User: The target is the mRNA interferase YafQ from Gammaproteobacteria.

Target sequence: MRLAISKEYKRDLRKIAPEILSSAEFAEVLHCLHGEKPLPAQYRDHALTGNWQGFRDCHIKNDLVLIYKIEAEQLILVRLGSHSELFG

Starting minibinder sequence: IPVKDWTEDQVIFALTRILIGLYQLRVMIFNHAERKAKAKQRAKMNRYKKLLEKIKKFHPEFKDLVDAILKLIDEVFAMDDEANRLGLN

Here is the predicted structure of the unmutated complex.
């Protein structure tokens, strides 16, 4: 699957501690999404509604959310941050 | 394209793919994959360590993340070494 990132995701990455970005949980989420494998239930992967219609979110850790989209064999990483930062 | 000339996007793509590949090795260890298959993945991860050193050199804004990933690779290698010691040799 091809990988794409948004400008917002790139900006979000700069705010997040390297230990989180190299965590086993984040690596697992990326591996599953990129490999089209189901995410374990702990990550609470689900479709978004309203203003986020067509996007999905999963919970990597307590208060760390990934917003993403899979479209035409491309994984698009859209946002990464706390619930309040992304939805607040 | 040489690493020194990579854009920020290209660096992030490489780091993301490295993390994905490293998690694949963790899955292989957990599932008791054959030693030959794990060795092939470790060889790939060793090539990524060299790439990570270049990223750190030419894109120092990523130094802390690169160092964290390098540490994680070493930890996963240690897990594989222990698994092999207990189960095979």

Every structure and binding outcome here is a computed prediction, not a measurement. What happens when the binder takes I20V and L65I together?

Reply: Predicted affinity decreases, so the starting design remains the current lead. Ile20, in binder helix 1, rests against the target's Leu30, His31 and His34, and the shorter valine no longer reaches His34. In binder helix 3, Ile65 meets target Pro18 and Leu21 just as Leu65 does. The shortened reach at position 20 is a plausible cause, though the mutations are not tested separately.

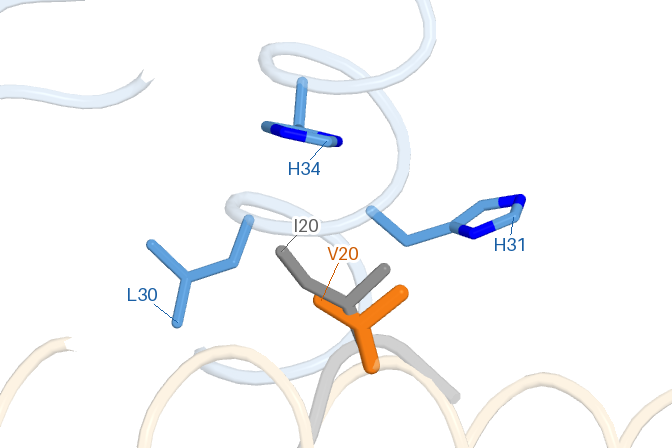
I20V beside target Leu30, His31 and His34, with the old side chain in gray, the new one in orange and target residues in blue. In every panel, a dashed line is a polar contact in that particular model; a bond that most other predictions lack is treated as absent in the text.

User: What about F13W?

Reply: It is predicted to be tolerated, with no gain, and is not kept. Phe13 in binder helix 1 lies along the target strand at Leu3, Ala4 and Ile5. The bulkier tryptophan retains only Leu3, and binder Asp64 loses touch with target Pro18, apparently at little net cost.

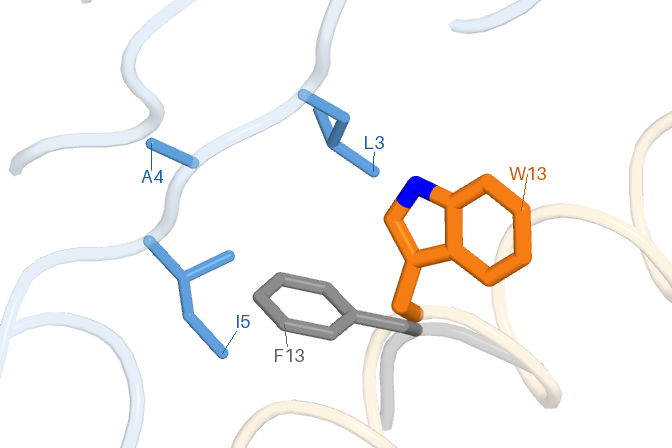
F13W next to target Leu3, Ala4 and Ile5.

User: How does Y23Q fare?

Reply: Predicted affinity increases greatly, and this design becomes the current lead. Tyr23 in binder helix 1 sits against target Ala27, Glu28 and His31, with a hydrogen bond to Glu28. Glutamine keeps those neighbours without that bond, while binder Gln24 goes from simply touching target His31 to hydrogen bonding with it. A slimmer polar side chain may let the two helices settle together more comfortably.

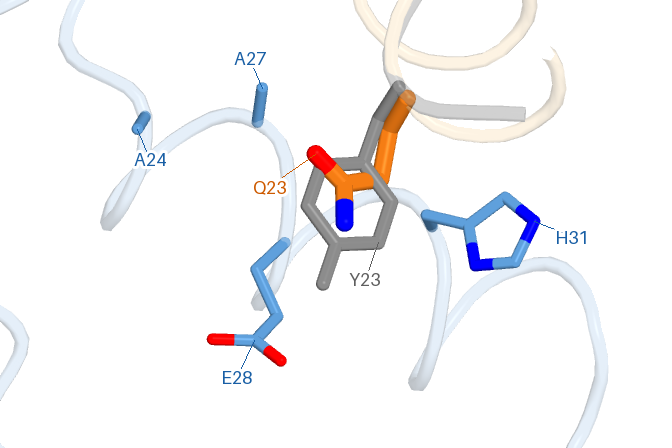
Y23Q facing target Ala24, Ala27, Glu28 and His31.

User: And E8K with R26G?

Reply: The pair is predicted to be severely damaging and is dropped. In the current lead's helix 1, Glu8 touches target Lys10 and forms a salt bridge with target Arg14, while binder Arg26 grazes target Ala24. The variant has no reliable modelled position on the target. Lysine could be repelled by the basic patch, and glycine could loosen the helix, but neither can be singled out.

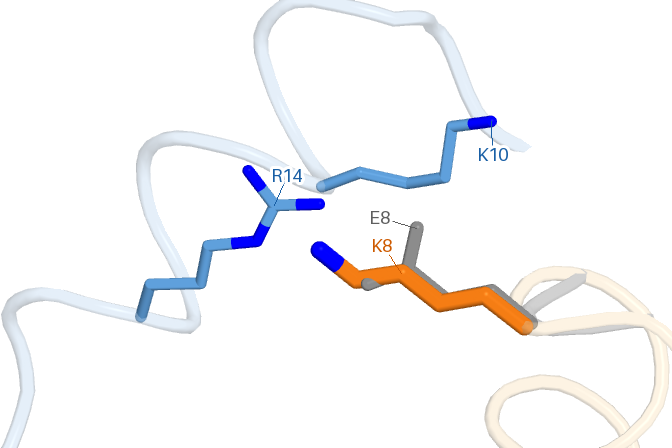
E8K near target Lys10 and Arg14, with the variant laid onto the earlier design's pose.

User: What do D9E and I20A do?

Reply: This design ranks far lower than the current lead, and its binding geometry is uncertain. In binder helix 1, Asp9 forms a salt bridge with target Lys10; glutamate keeps the charge but carries it farther out. Alanine removes most of the side chain that meets target Leu30, His31 and His34. Either a misplaced charge or a hollow in the interface could contribute.

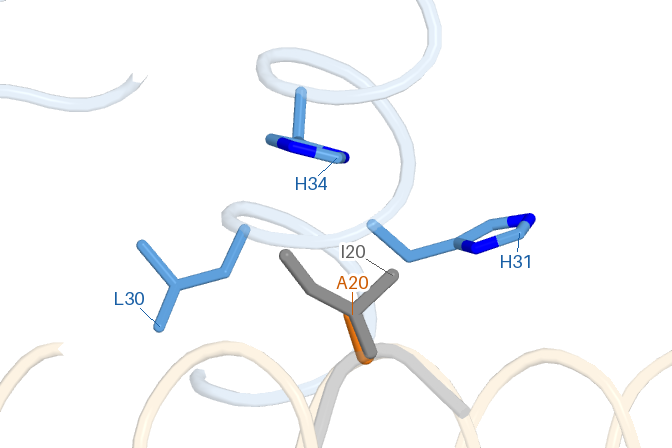
I20A alongside target Leu30, His31 and His34.

User: How about I20L with Q24Y?

Reply: The predicted effect is strongly negative, so neither is kept. No dependable complex emerges, which leaves only chemical inference. Leucine branches differently from binder Ile20 and may fit poorly around target Leu30. Tyrosine puts a large ring in place of the binder's Gln24 amide, which hydrogen bonds to target His31 in the current lead.

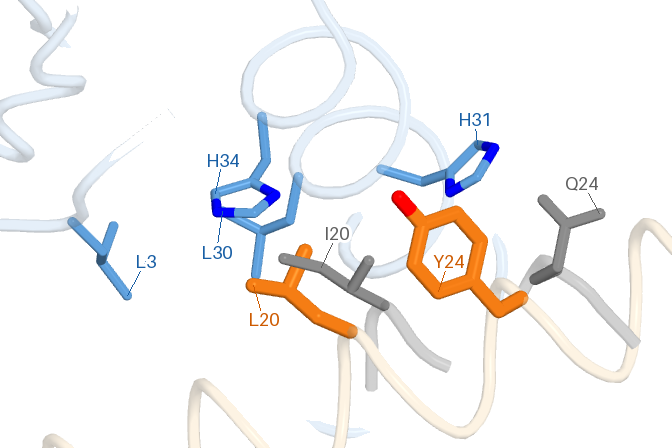
I20L and Q24Y with target Leu3, Leu30, His31 and His34.

User: What does L19F do alone?

Reply: Predicted affinity decreases sharply, and Leu19 stays. This residue in binder helix 1 only brushes target Leu21, Ser22, Ala27 and Leu30, but light contact need not mean spare room. A rigid aromatic ring may crowd that space, although the variant cannot be placed well enough to show a clash.

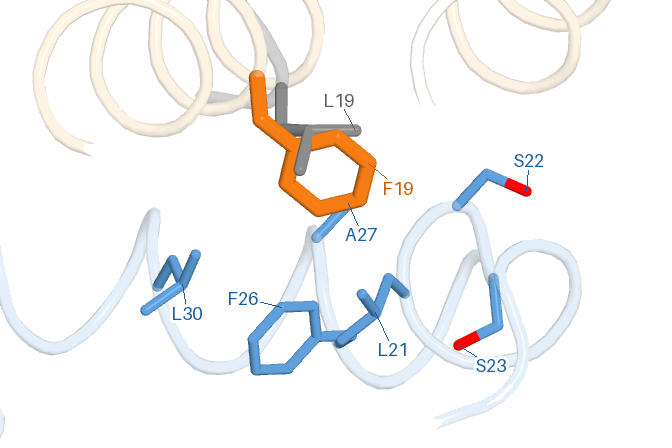
L19F among target Leu21, Ser22, Phe26, Ala27 and Leu30.

User: What comes of D9S and Q24I?

Reply: They are predicted to be highly damaging and are left behind. Serine lacks the charge that binder Asp9 offers target Lys10, and the isoleucine side chain cannot reproduce the hydrogen bond from binder Gln24 to target His31. Losing these polar pairings could explain the result, but there is no trustworthy arrangement to inspect, and the shares are unknown.

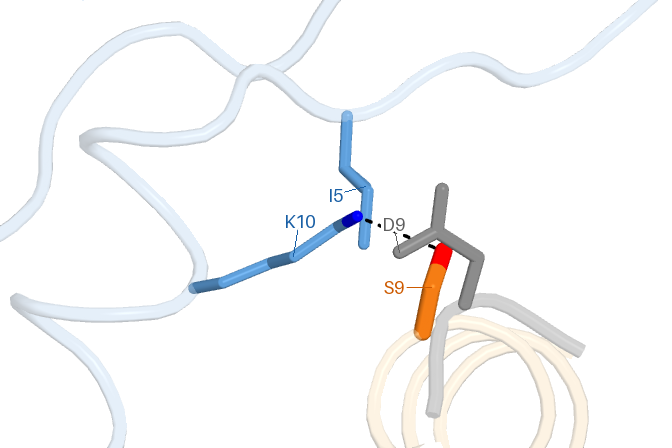
D9S beside target Ile5 and Lys10.

User: How does F13I compare?

Reply: It ranks far higher and becomes the current lead, carrying Y23Q with it. Binder Ile13 touches target Leu3 but gives up phenylalanine's contacts with Ala4 and Ile5. Binder Asp9 also packs less closely against target Lys10, while keeping its salt bridge. The contacts do not explain the gain, since tryptophan likewise touches only Leu3 and brings no benefit. Perhaps a compact aliphatic group sits more easily against this strand than either aromatic one.

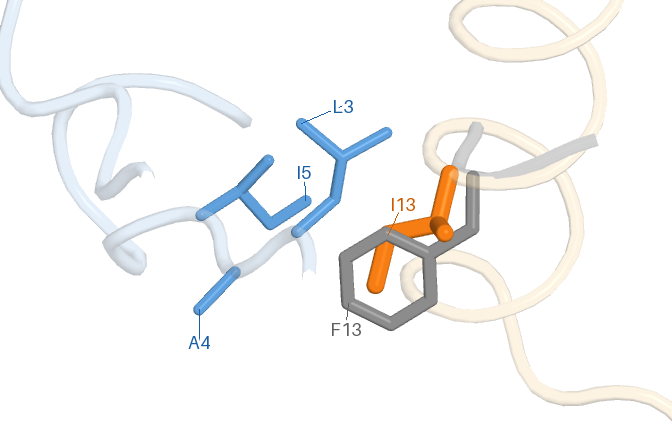
F13I along target Leu3, Ala4 and Ile5.

User: And R26L?

Reply: The predicted effect is negative, so Arg26 is retained. This arginine in binder helix 1 skims target Ala24, whereas leucine finds no consistent partner. Binder Asp9 regains its packing against target Lys10, without making up the difference. So faint a lost contact explains little, though arginine's length or charge may matter.

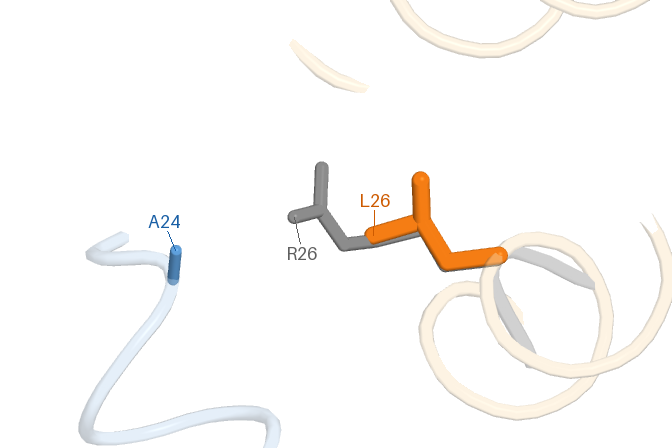
R26L near target Ala24.

User: What is the outcome for E8D?

Reply: Predicted affinity is essentially unchanged, and the current lead keeps Glu8. The shorter aspartate stops touching target Lys10 but preserves the salt bridge to target Arg14. That suggests negative charge matters more than length at this binder position.

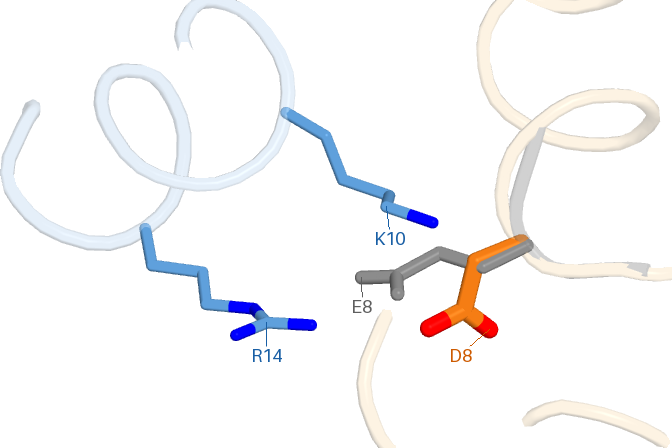
E8D facing target Lys10 and Arg14.

User: What happens with I20F?

Reply: The design ranks much lower and is set aside. Binder Phe20 still meets target Leu30 and His34, but trades isoleucine's contact with His31 for one with Leu3. The site seems to select for shape as well as hydrophobicity. The designs with valine, alanine and leucine agree with that reading, though each carries a second mutation.

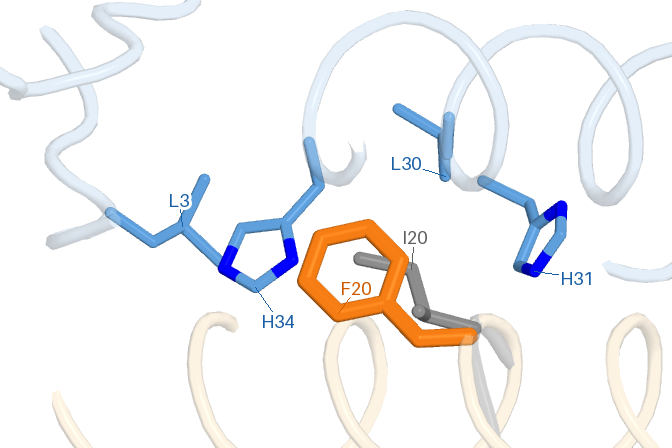
I20F among target Leu3, Leu30, His31 and His34.

User: How do E34S and L72K fare together?

Reply: They are predicted to be advantageous, and both join Y23Q and F13I in the current lead. Binder position 34 lies in a loop and has no lasting target contact with either side chain. In binder helix 3, Leu72 hardly reaches target Ser22, while Lys72 rests against it. Binder Leu19 also settles onto Ser22 and binder Asp9 onto target Lys10, as binder Asp64 leaves target Pro18. Lysine may suit the polar surroundings of a serine better than leucine does, but the gain belongs to the pair.

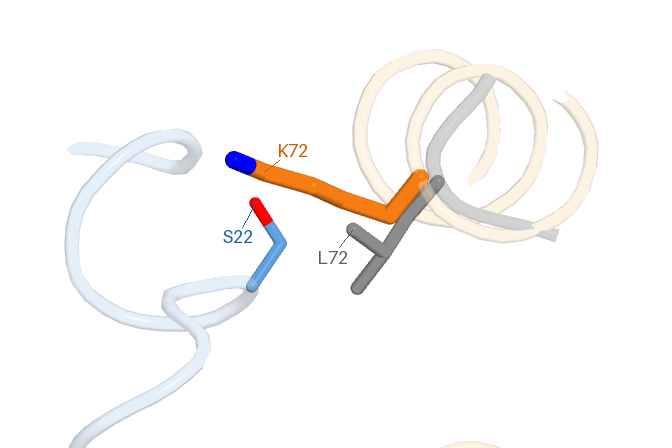
L72K next to target Ser22.

User: What about R17I?

Reply: The predicted effect is neutral, and the mutation is not adopted. Arg17 in binder helix 1 lies against target Leu3. Isoleucine only just reaches that residue, and binder Ile13 loses contact with it too, so close packing from these positions appears to have some slack.

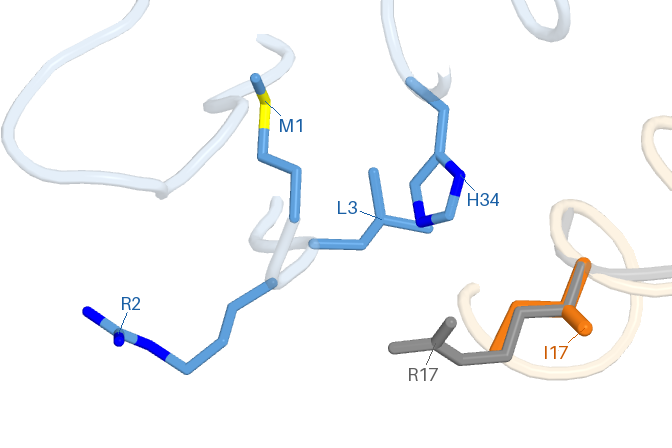
R17I with target Met1, Arg2, Leu3 and His34.

User: And A68H?

Reply: It ranks level with the current lead, which keeps Ala68. Alanine in binder helix 3 touches target Pro18, and histidine extends that contact to Glu19. There seems to be room for a larger side chain here, but little reward for it.

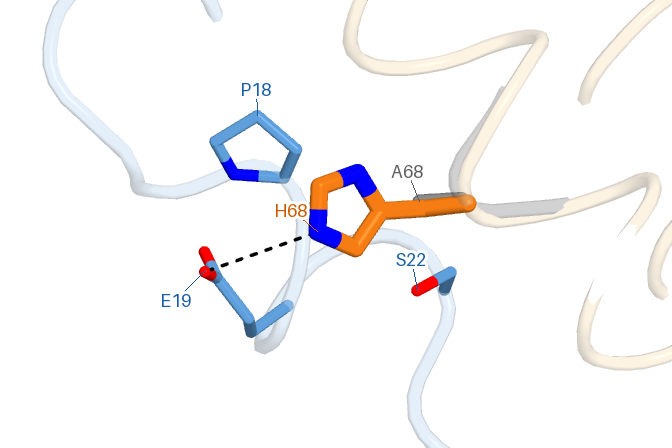
A68H beside target Pro18, Glu19 and Ser22.

User: What does L65M do?

Reply: Predicted affinity holds about steady, so Leu65 stays. Methionine in binder helix 3 preserves leucine's contacts with target Pro18 and Leu21 and also reaches Ser22. Both hydrophobic side chains appear to cover this patch adequately.

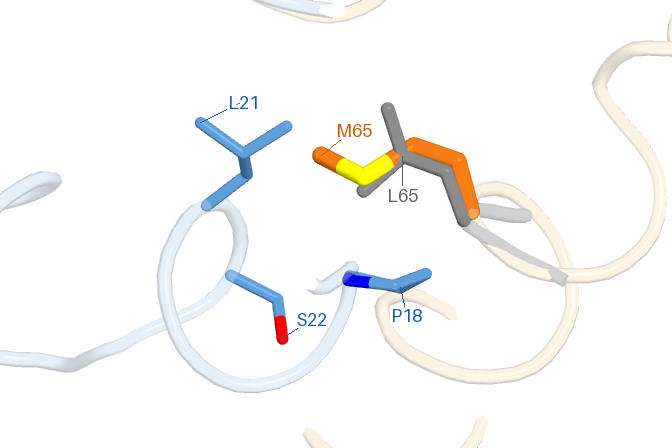
L65M against target Pro18, Leu21 and Ser22.

User: How about I12L with R17L?

Reply: The pair is predicted to be tolerated, without displacing the current lead. In binder helix 1, Leu12 meets target Ile5, Lys10 and Leu13, as isoleucine does. Binder Leu17 keeps arginine's contact with target Leu3 and adds His34, while binder Ile13 loses Leu3. The packing seems to be redistributed with no net benefit.

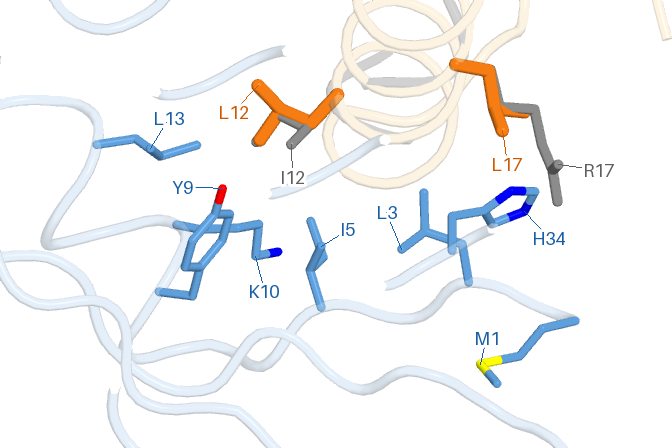
I12L and R17L with target Leu3, Ile5, Lys10, Leu13 and His34.

User: What is the result of I12W and A68L?

Reply: This design ranks about the same as the current lead and is not carried forward. Binder Trp12 adds target Leu21 to isoleucine's partners, and binder Leu68 reaches target Glu19 as well as Pro18. Binder Ile13 picks up target Ala4, but binder Leu19 and Lys72 both come away from target Ser22. These gains and losses may cancel.

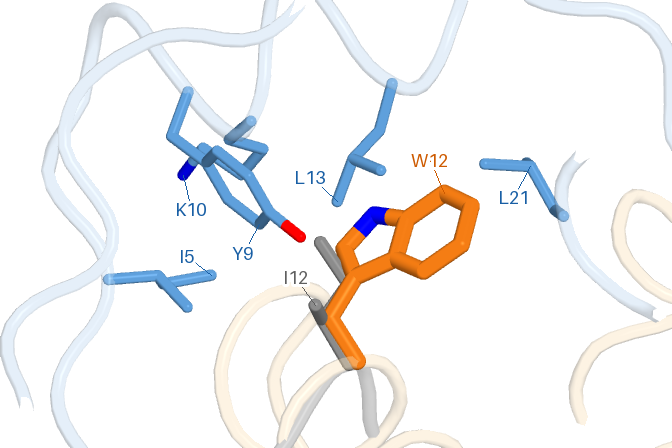
I12W among target Ile5, Tyr9, Lys10, Leu13 and Leu21.

User: Which design ranks highest overall?

Reply: The one carrying F13I, Y23Q, E34S and L72K. Its predicted affinity is far above that of the start, and its interface is modelled with confidence.

Its sequence: IPVKDWTEDQVIIALTRILIGLQQLRVMIFNHASRKAKAKQRAKMNRYKKLLEKIKKFHPEFKDLVDAILKKIDEVFAMDDEANRLGLN

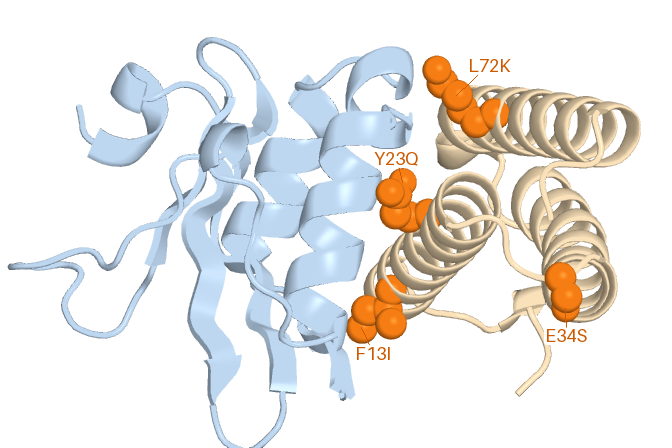
The whole final complex, with the target in pale blue, the binder in pale orange and side chains that differ from the start as orange spheres.

User: What does this target want from a binder?

Reply: The predictions favor an interface carried mainly by binder helix 1. At one end, acidic side chains at positions 8 and 9 pair with target Arg14 and Lys10, and position 8 accepts either glutamate or aspartate. In the middle, binder position 12 takes a range of hydrophobic side chains against target Ile5, Lys10 and Leu13. Isoleucine is preferred to an aromatic ring at binder position 13, beside target Leu3, and is the best of the residues tried at position 20, against target Leu30, His31 and His34. Binder Thr16 lies between them, touching target Leu3 and Leu30, but is never varied.

Farther along the binder helix, the predictions favor leucine at 19, glutamines at 23 and 24 facing target His31, and arginine at 26. Helix 3 looks more permissive: leucine or methionine at 65 covers target Pro18 and Leu21, and position 68 accepts larger residues. Lysine at 72, beside target Ser22, is favored in combination with E34S.

The predictions argue against phenylalanine at binder positions 19 and 20, tyrosine at 23 and leucine at 26. With less certainty, because the mutations come in pairs, they also disfavor reversing the charge at 8, shrinking Ile20, or replacing Asp9 or Gln24. Extra contact alone does not reliably raise predicted affinity, and the largest gains come from exchanging aromatic rings for smaller side chains.